Scientist: Which surface of the target does the binder cover?

Colleague: A mostly greasy patch on a strand face, bordered by a short helix and by loops that carry charged and polar groups. The target is a MoaD/ThiS family protein from Xanthomonadaceae, and the binder is a 75-residue minibinder that lays two helices across that patch. The structures and the binding effects discussed here are all computed estimates, and only experiments could confirm them.

Scientist: These are the two starting sequences.
Target: MDRKEDGAAASAPSLADVVVLIPSGLRRFTGQAGSVDVQAETVGQALRLISDQYPLLRTQMFAGDQQLRRFINVFLNSKDIRFLQQEQTPLRPQDVITILPAIAGG
Starting binder: QKEEDELFEFERATEEIERAFSKRYRYYQERMKKAEEAGDGEAVKRLEKKLEKFIKMIIAFYQYYEEVRAELEKQ

In silico complex, binder last:
């Protein structure tokens, strides 16, 4: 029965249309956008796509080797991704990703 | 210049609130870590409930902020 989920190969898994909410302290790095729509399969991909689109945001969120900084909190809907599959957490259409930077990053 | 002051004051107040969110969330994370190290499963459950409610509040704040910001930008 697991073969039916392999429809990813046959019907190429759709990228999920999700929204990423940007905190006001980071909106100066997204051209004042408070939310950014992205298509991605996982939380990590979504964050990477946004950081590629906004290079200044990338330096705030990642340590330069695509490792999310530990002082960046990321929620998928109402759950911290640390309690899910971290950056590998799969996305579904209309999911909401929320970014909350910690103070200690200064 | 005075109308711009209102927008900047709104932005600054929002940053203070988000900074408070981050501080409180980190405090809960540290308490969660200590509860896990102590093996206190009931404390972990209580903290998880608090975290979930707190995250919902943060999301609601961001969505409200987006709406207000969008209205101010439309002037």
């Amino acid at each position: 029965m697991d073969r039916k989920e392999d429809g990813a190969a046959a019907s190429a898994p759709s990228l999920a249309d999700v929204v990423v909410l940007i905190p006001s302290g980071l909106r100066r790095f997204t051209g004042q956008a408070g939310s950014v729509d992205v298509q991605a399969e996982t939380v990590g991909q979504a964050l990477r796509l946004i950081s590629d689109q906004y290079p200044l945001l990338r330096t705030q969120m990642f340590a330069g080797d695509q490792q999310l900084r530990r002082f960046i909190n990321v929620f998928l809907n109402s759950k911290d991704i640390r309690f899910l599959q971290q950056e590998q957490t799969p996305l579904r259409p209309q999911d909401v990703i929320t970014i909350l930077p910690a103070i200690a990053g200064g | 210049q005075k109308e711009e002051d209102e927008l900047f004051e709104f932005e600054r107040a929002t940053e203070e609130i988000e900074r408070a969110f981050s501080k409180r969330y980190r405090y809960y994370q540290e308490r969660m870590k200590k509860a896990e190290e102590a093996g206190d499963g009931e404390a972990v459950k209580r903290l998880e409930k608090k975290l979930e409610k707190f995250i919902k509040m943060i999301i609601a704040f961001y969505q409200y902020y987006e709406e207000v910001r969008a209205e101010l930008e439309k002037q």
What holds them together in the model?

Colleague: On the binder's first helix, Glu18 hydrogen-bonds to target Ser24, Phe21 rests on target Leu100, Ser22 hydrogen-bonds to the backbone of target Pro101, and Tyr25 covers target Phe75 and reaches Asp80. On the second helix, Ile55 sits against target Phe75, Ser78 and Lys79. Tyr62 lies on target Leu21, Pro23 and Thr98, while Tyr65 and Glu66 both engage target Arg27. This design is the first parent.

Scientist: The first mutant changes two residues of the second helix, Ile55Tyr and Tyr62Lys. How does it fare?

Colleague: Predicted affinity decreases, so the parent stays. Ile55 and Tyr62 both cover greasy target side chains in the parent, and Tyr62 also hydrogen-bonds to the backbone of target Ile99. The mutant has no dependable modelled pose, so its new contacts can't be read. A charged lysine probably suits the surface around target Leu21 poorly, but the two substitutions aren't separated.

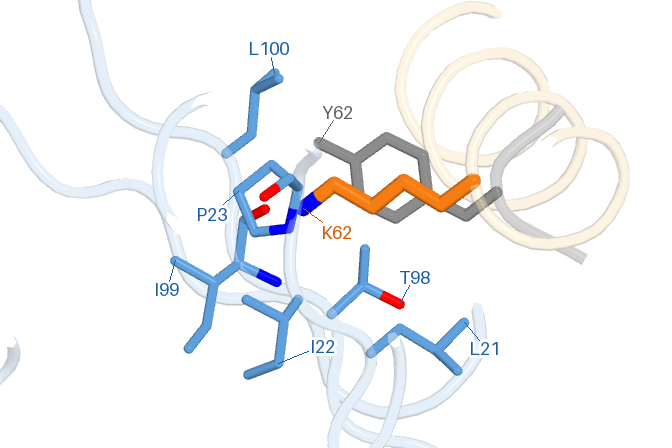
Tyr62Lys laid onto the parent's pose, with the old side chain in gray, the new one in orange and target residues including Leu21, Pro23 and Thr98 in blue. The close-ups each come from a single predicted structure, whose polar contacts are dashed; the text goes by what most predictions agree on, which may be fewer bonds.

Scientist: Next, also on the second helix, Glu52Leu with Tyr62Phe. Does keeping the ring at 62 matter?

Colleague: This mutant underperforms the parent in silico and is dropped. Phenylalanine keeps the aromatic ring but loses the hydroxyl, and with it the parent's hydrogen bond to target Ile99, which may be part of the cost. Glu52 only grazes target Ser78 and Lys79 at this stage. The calculation doesn't settle on a pose, so the blame can't be divided.

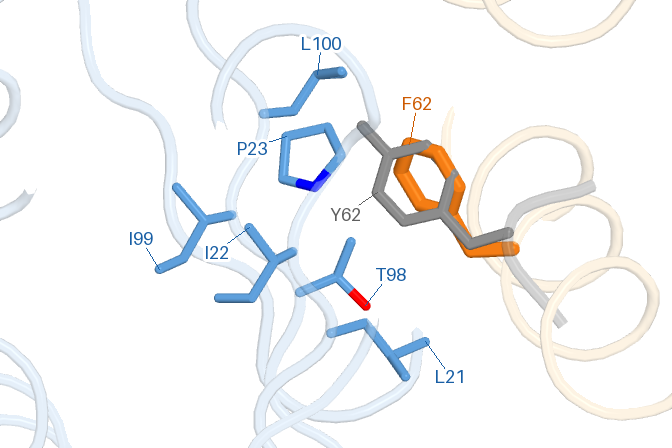
Tyr62Phe beside target Leu21, Pro23, Thr98 and Ile99.

Scientist: On the first helix, Thr14Leu comes with Glu18His. What happens there?

Colleague: The pair is disfavored by the calculation, and the parent is kept. Glu18 packs on target Pro23 and Ser24 and hydrogen-bonds to Ser24, whereas Thr14 makes only a slight contact with Ser24. Histidine lacks glutamate's full negative charge, which may weaken this polar corner. With no reliable placement for the mutant, that remains a guess.

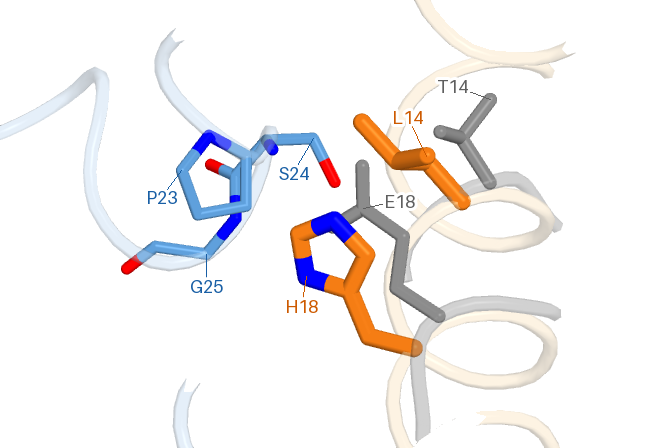
Glu18His and Thr14Leu laid onto the parent's pose near target Pro23, Ser24 and Gly25.

Scientist: Now a small trim on the second helix, Ile55Val, together with Gln63Glu. Is it tolerated?

Colleague: It is expected to hurt, so the parent remains. Ile55 fills space against target Phe75, Ser78 and Lys79, and valine is smaller, so it may cover them less well. Gln63 has only a marginal contact with target Leu21, but its new charge can't be excluded as a cause. This mutant, too, lacks a trustworthy pose.

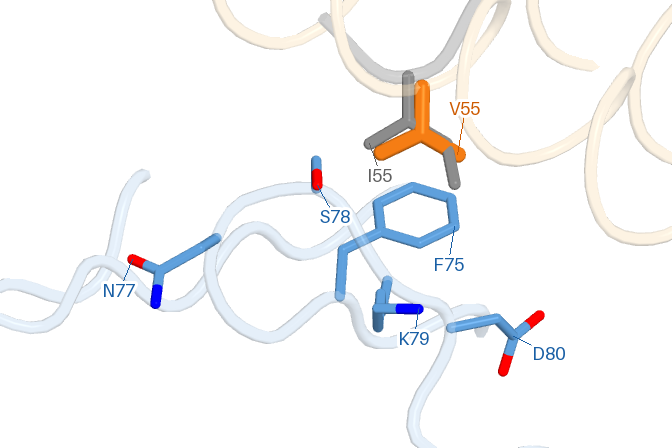
Ile55Val beside target Phe75, Ser78 and Lys79.

Scientist: Position 62 comes up again, this time as Tyr62His, with Arg69Lys further along the same helix. Any different?

Colleague: Yes, this one outperforms the parent in silico and becomes the new parent. His62 still packs on target Leu21, gives up Pro23 and Thr98, and gains hydrogen bonds to target Arg27 and to the backbone of Gly34. Lys69 loses the old hydrogen bond to target Gln32 and sits near Arg27, a like charge that looks unhelpful by itself. A ring that is also polar may be what suits position 62, though the gain belongs to the pair.

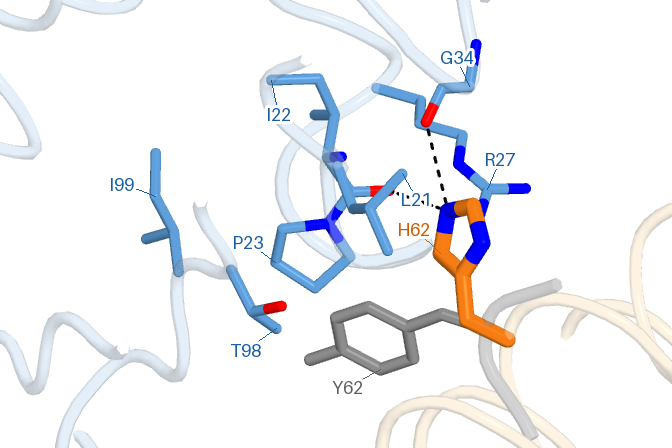
Tyr62His beside target Leu21, Arg27 and Gly34.

Scientist: The next mutant carries Phe21Leu on the first helix and Glu66Lys on the second. What does the model say?

Colleague: Predicted affinity drops sharply, and the parent stands. In the parent, Phe21 packs on target Leu100 and Glu66 forms a salt bridge with target Arg27. Lysine at 66 replaces an attraction with a repulsion, a likely contributor. Leucine at 21 is also a smaller, non-aromatic cover for Leu100. No pose can be relied on, and the two effects stay tangled.

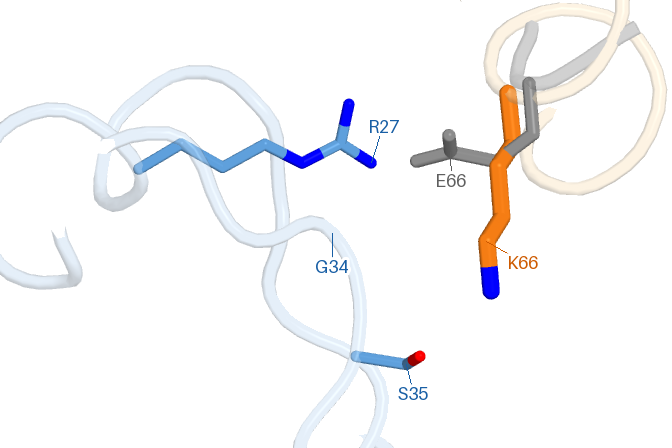
Glu66Lys laid onto the parent's pose near target Arg27, Gly34 and Ser35.

Scientist: Then two acidic residues of the first helix change, Glu18Lys and Glu36Asp. Does the charge at 18 matter?

Colleague: It seems to, because the mutant is predicted to bind less well than the parent, which is retained. Glu18 hydrogen-bonds to target Ser24 and to the backbone of Ser24 and Gly25. Lysine reverses the charge there, and histidine, which also gave up the negative charge, fared poorly too. Glu36 barely meets target Phe83, so it is the less likely culprit, but no firm pose exists to check.

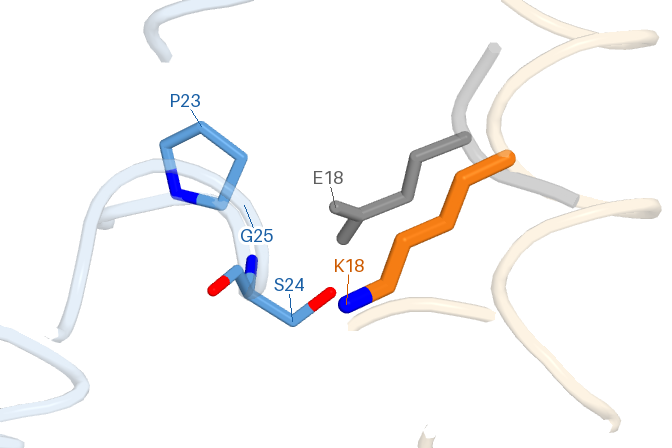
Glu18Lys laid onto the parent's pose near target Pro23, Ser24 and Gly25.

Scientist: Arg26Ser on the first helix is paired with Glu48Lys on the second. What comes of that?

Colleague: The modelled interaction gets stronger, and this mutant is the parent from here on. Glu48 has no lasting contact with the target, while Lys48 packs on target Phe83. The long carbon chain of lysine can lie against an aromatic ring, which may explain some of the gain. Position 26 only skims target Ile103 before the change, and Ala102 and Ile103 after it.

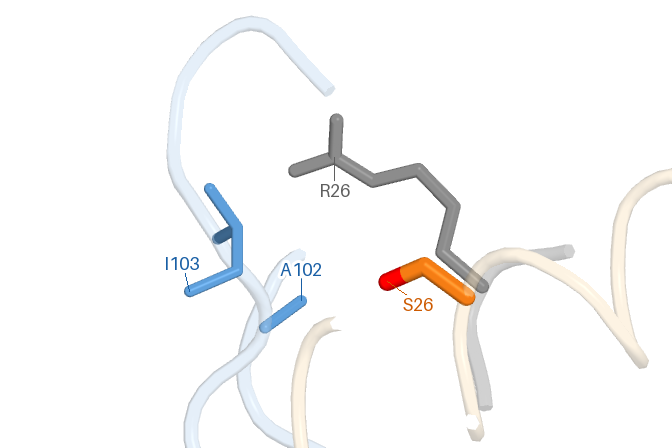
Arg26Ser beside target Ala102 and Ile103.

Scientist: Glu15Leu and Arg19Tyr both add greasy surface to the first helix. Is that worth anything?

Colleague: Predicted affinity is essentially unchanged, so the parent is not replaced. The contacts do grow: Leu15 packs on target Ser24 and Tyr19 on target Ile103, where Glu15 and Arg19 made only light contact. Ser24 is small and polar, so a leucine probably gains little from it. More contact doesn't bring a better prediction here.

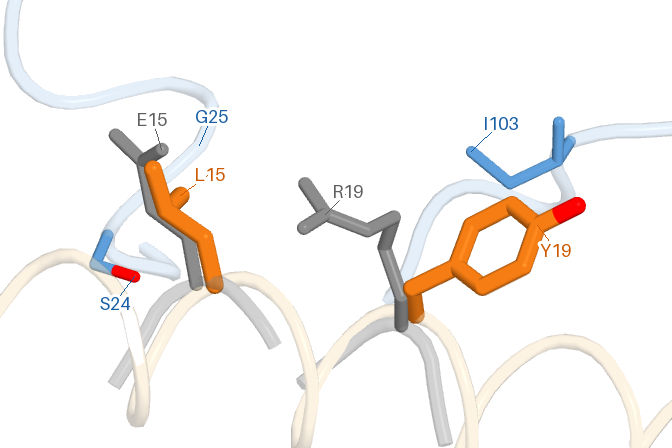
Glu15Leu and Arg19Tyr beside target Ser24, Gly25 and Ile103.

Scientist: Position 15 changes again, now Glu15Ala, alongside Met32Tyr on the same helix. Does it hold up?

Colleague: No, it is strongly disfavored by the calculation, and the parent carries on. Glu15 makes only a faint contact with target Ser24 and Gly25, and Met32 has no stable contact in the parent. Those contacts don't explain so large a loss. The bulk of tyrosine at 32 is one possible cause, but the mutant has no dependable pose to test the idea.

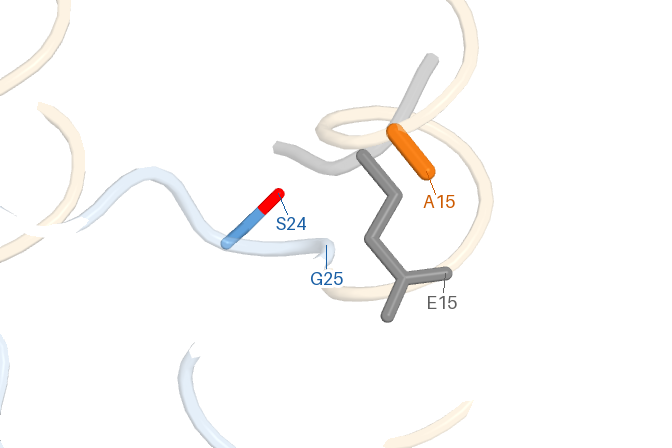
Glu15Ala beside target Ser24 and Gly25.

Scientist: Arg31Gln on the first helix comes with Leu51Met on the second. Both look mild. Do they register?

Colleague: They do: predicted affinity increases by a large margin, and the mutant becomes the parent. The contacts hardly account for it. Residue 51 packs on target Phe83 both as leucine and as methionine, and residue 31 has no steady contact either way. Methionine is a flexible, greasy side chain that suits an aromatic neighbor, but that alone doesn't explain the size of the gain.

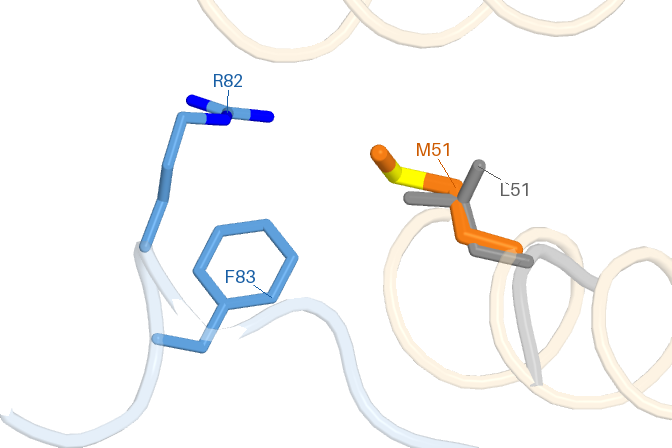
Leu51Met beside target Arg82 and Phe83.

Scientist: Next to each other on the first helix, Ser22Ala and Lys23Glu. How do they do?

Colleague: Far worse than the parent in the prediction, so they are not kept. Ser22 hydrogen-bonds to the backbone of target Pro101 and packs on Ala102. Ala22 can't make that bond and packs on target Ile103 instead. Residue 23 stays against Ile103 as either lysine or glutamate. The lost hydrogen bond is a reasonable suspect, though the charge reversal at 23 may also count.

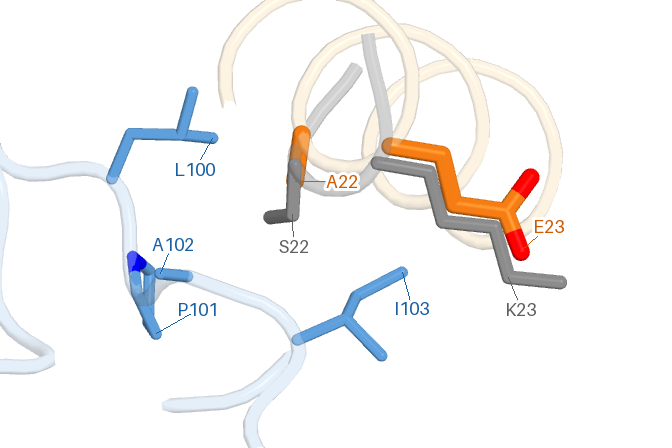
Ser22Ala and Lys23Glu beside target Leu100, Pro101, Ala102 and Ile103.

Scientist: Suppose position 22 stays polar: Ser22Asp, with Glu52Leu on the second helix. Is that enough?

Colleague: It isn't; the mutant falls far behind the parent in silico and is set aside. Aspartate is polar, but it is larger than serine and charged, which may not suit the spot by target Pro101. Meanwhile Glu52, which in this parent forms a salt bridge with target Lys79, becomes a leucine that cannot. Either loss could matter, and no settled pose tells them apart.

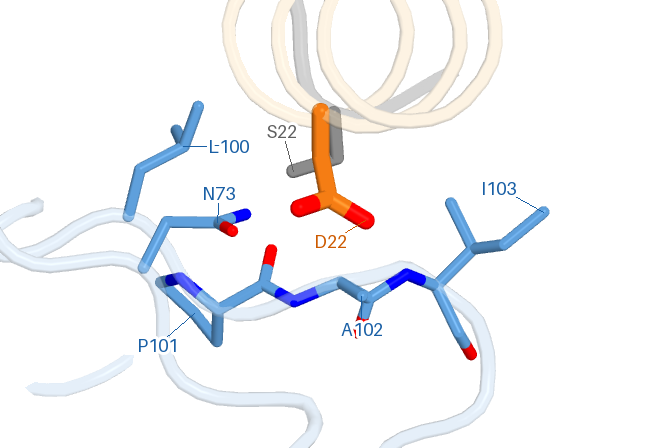
Ser22Asp laid onto the parent's pose near target Asn73, Leu100, Pro101 and Ala102.

Scientist: Two leucines now enter the second helix, Ile58Leu and Glu66Leu. What do they do?

Colleague: They are expected to help, and this mutant takes over as the parent. Leu58 packs on target Phe75, Thr98 and Leu100, which Ile58 only brushed. Leu66 packs on target Gly34, where Glu66 had just a light contact and no longer held its salt bridge. Glu18 also gains contact with Leu100, while His62 loses its hydrogen bond to Gly34. The added greasy contact probably outweighs that loss.

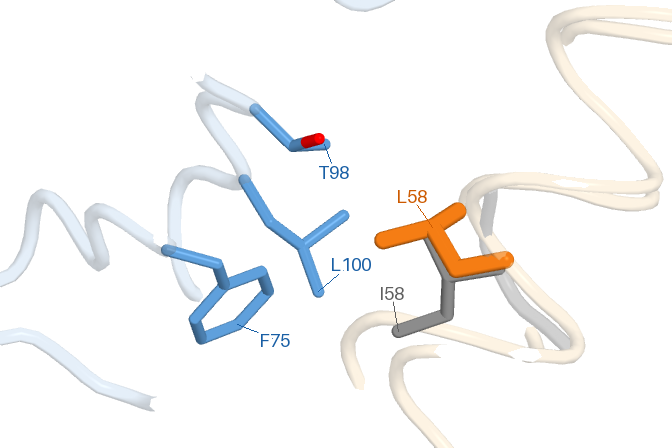
Ile58Leu beside target Phe75, Thr98 and Leu100.

Scientist: Still on the second helix, Ile55Pro arrives with Leu66Arg. What is the result?

Colleague: The modelled interaction becomes much weaker, and the parent holds its place. Proline disrupts helices, and position 55 is within one, so the whole helix may suffer along with the packing on target Phe75, Ser78 and Lys79. Arg66 also swaps a greasy contact with target Gly34 for a positive charge. No believable pose comes out, so the shares are unknown.

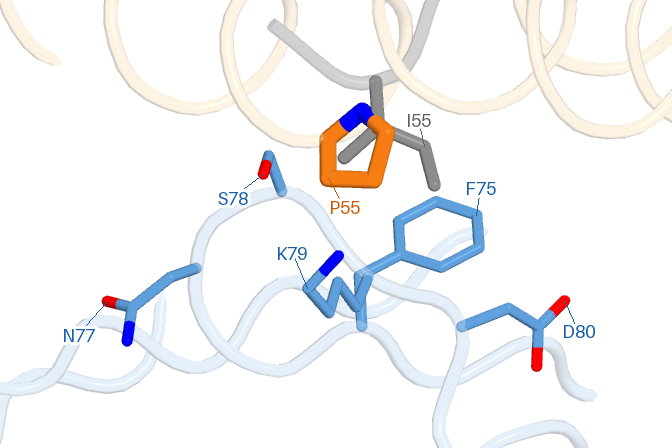
Ile55Pro laid onto the parent's pose near target Phe75, Ser78 and Lys79.

Scientist: Glu15Ala returns on the first helix, this time with Glu67Arg on the second. Does the new company change anything?

Colleague: It does: the pair is favored by the calculation and is carried forward. Ala15 touches target Ser24 only lightly, and residue 67 has no steady target contact before or after. The changes appear nearby, where Glu18 gains a salt bridge with target Arg27, and Ser22 gains packing on Leu100 and a hydrogen bond to the backbone of Ile103. Less negative charge beside Glu18 may leave it freer to pair with Arg27, but that is conjecture.

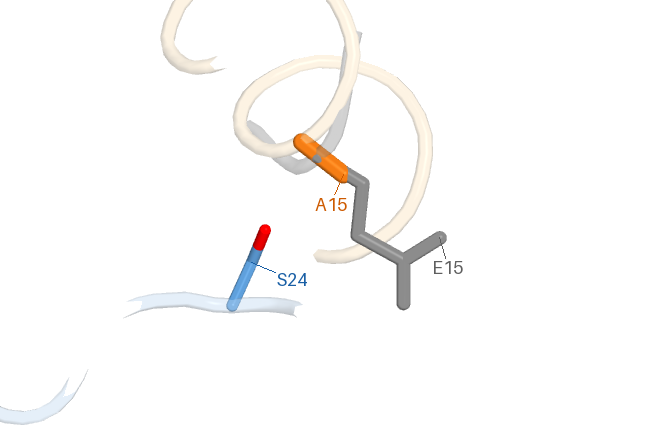
Glu15Ala beside target Ser24.

Scientist: So which design stands at the end?

Colleague: That mutant is the overall best, predicted to bind far better than the start, with a confidently modelled interface.
Final binder: QKEEDELFEFERATAEIERAFSKRYSYYQEQMKKAEEAGDGEAVKRLKKKMEKFIKMLIAFHQYYLRVKAELEKQ

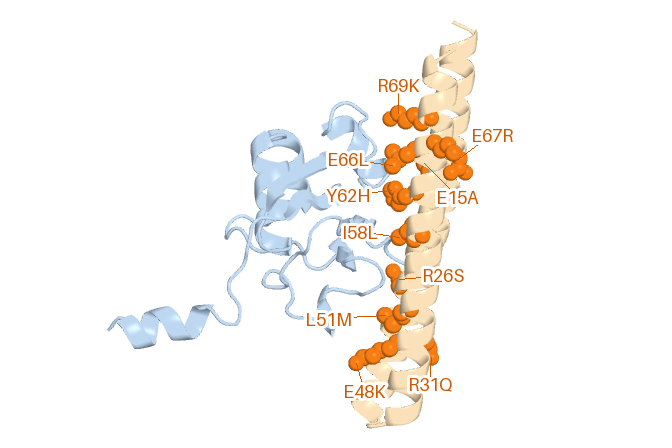
The whole final complex, with the target in pale blue, the binder in pale orange and the side chains that differ from the start as orange spheres.

Scientist: What, then, does this target want from a binder?

Colleague: The predictions favor a greasy center with precise polar contacts around it. At 55, isoleucine against target Phe75, Ser78 and Lys79 is preferred; tyrosine, valine and proline all came in losing pairs. Leucine at 58 covers Phe75, Thr98 and Leu100, and Phe21 is best left alone near Leu100. Around target Phe83, lysine at 48 and methionine at 51 both appear in improved designs.

At the polar edge, glutamate at 18 is favored beside Ser24 and Arg27, since histidine and lysine both accompany losses. Serine at 22 is favored by the backbone of Pro101, where neither alanine nor aspartate does well. At 62, histidine looks best and tyrosine serves, while lysine and phenylalanine do not. Glutamate at 52 can pair with Lys79, and both mutants with leucine there fall short.

Scientist: And what should be avoided?

Colleague: Adding positive charge at 66, close to Arg27, since lysine and arginine there both come with large losses, while leucine sits in a winning pair. Lys69 shows that a positive charge nearby isn't always fatal. Proline within a helix is another poor bet. Position 15 is forgiving, as its alanine appears in both a losing and a winning pair, so a substitution should be judged with its partner. Nearly all these lessons come from paired changes, so each is a lead to test one substitution at a time.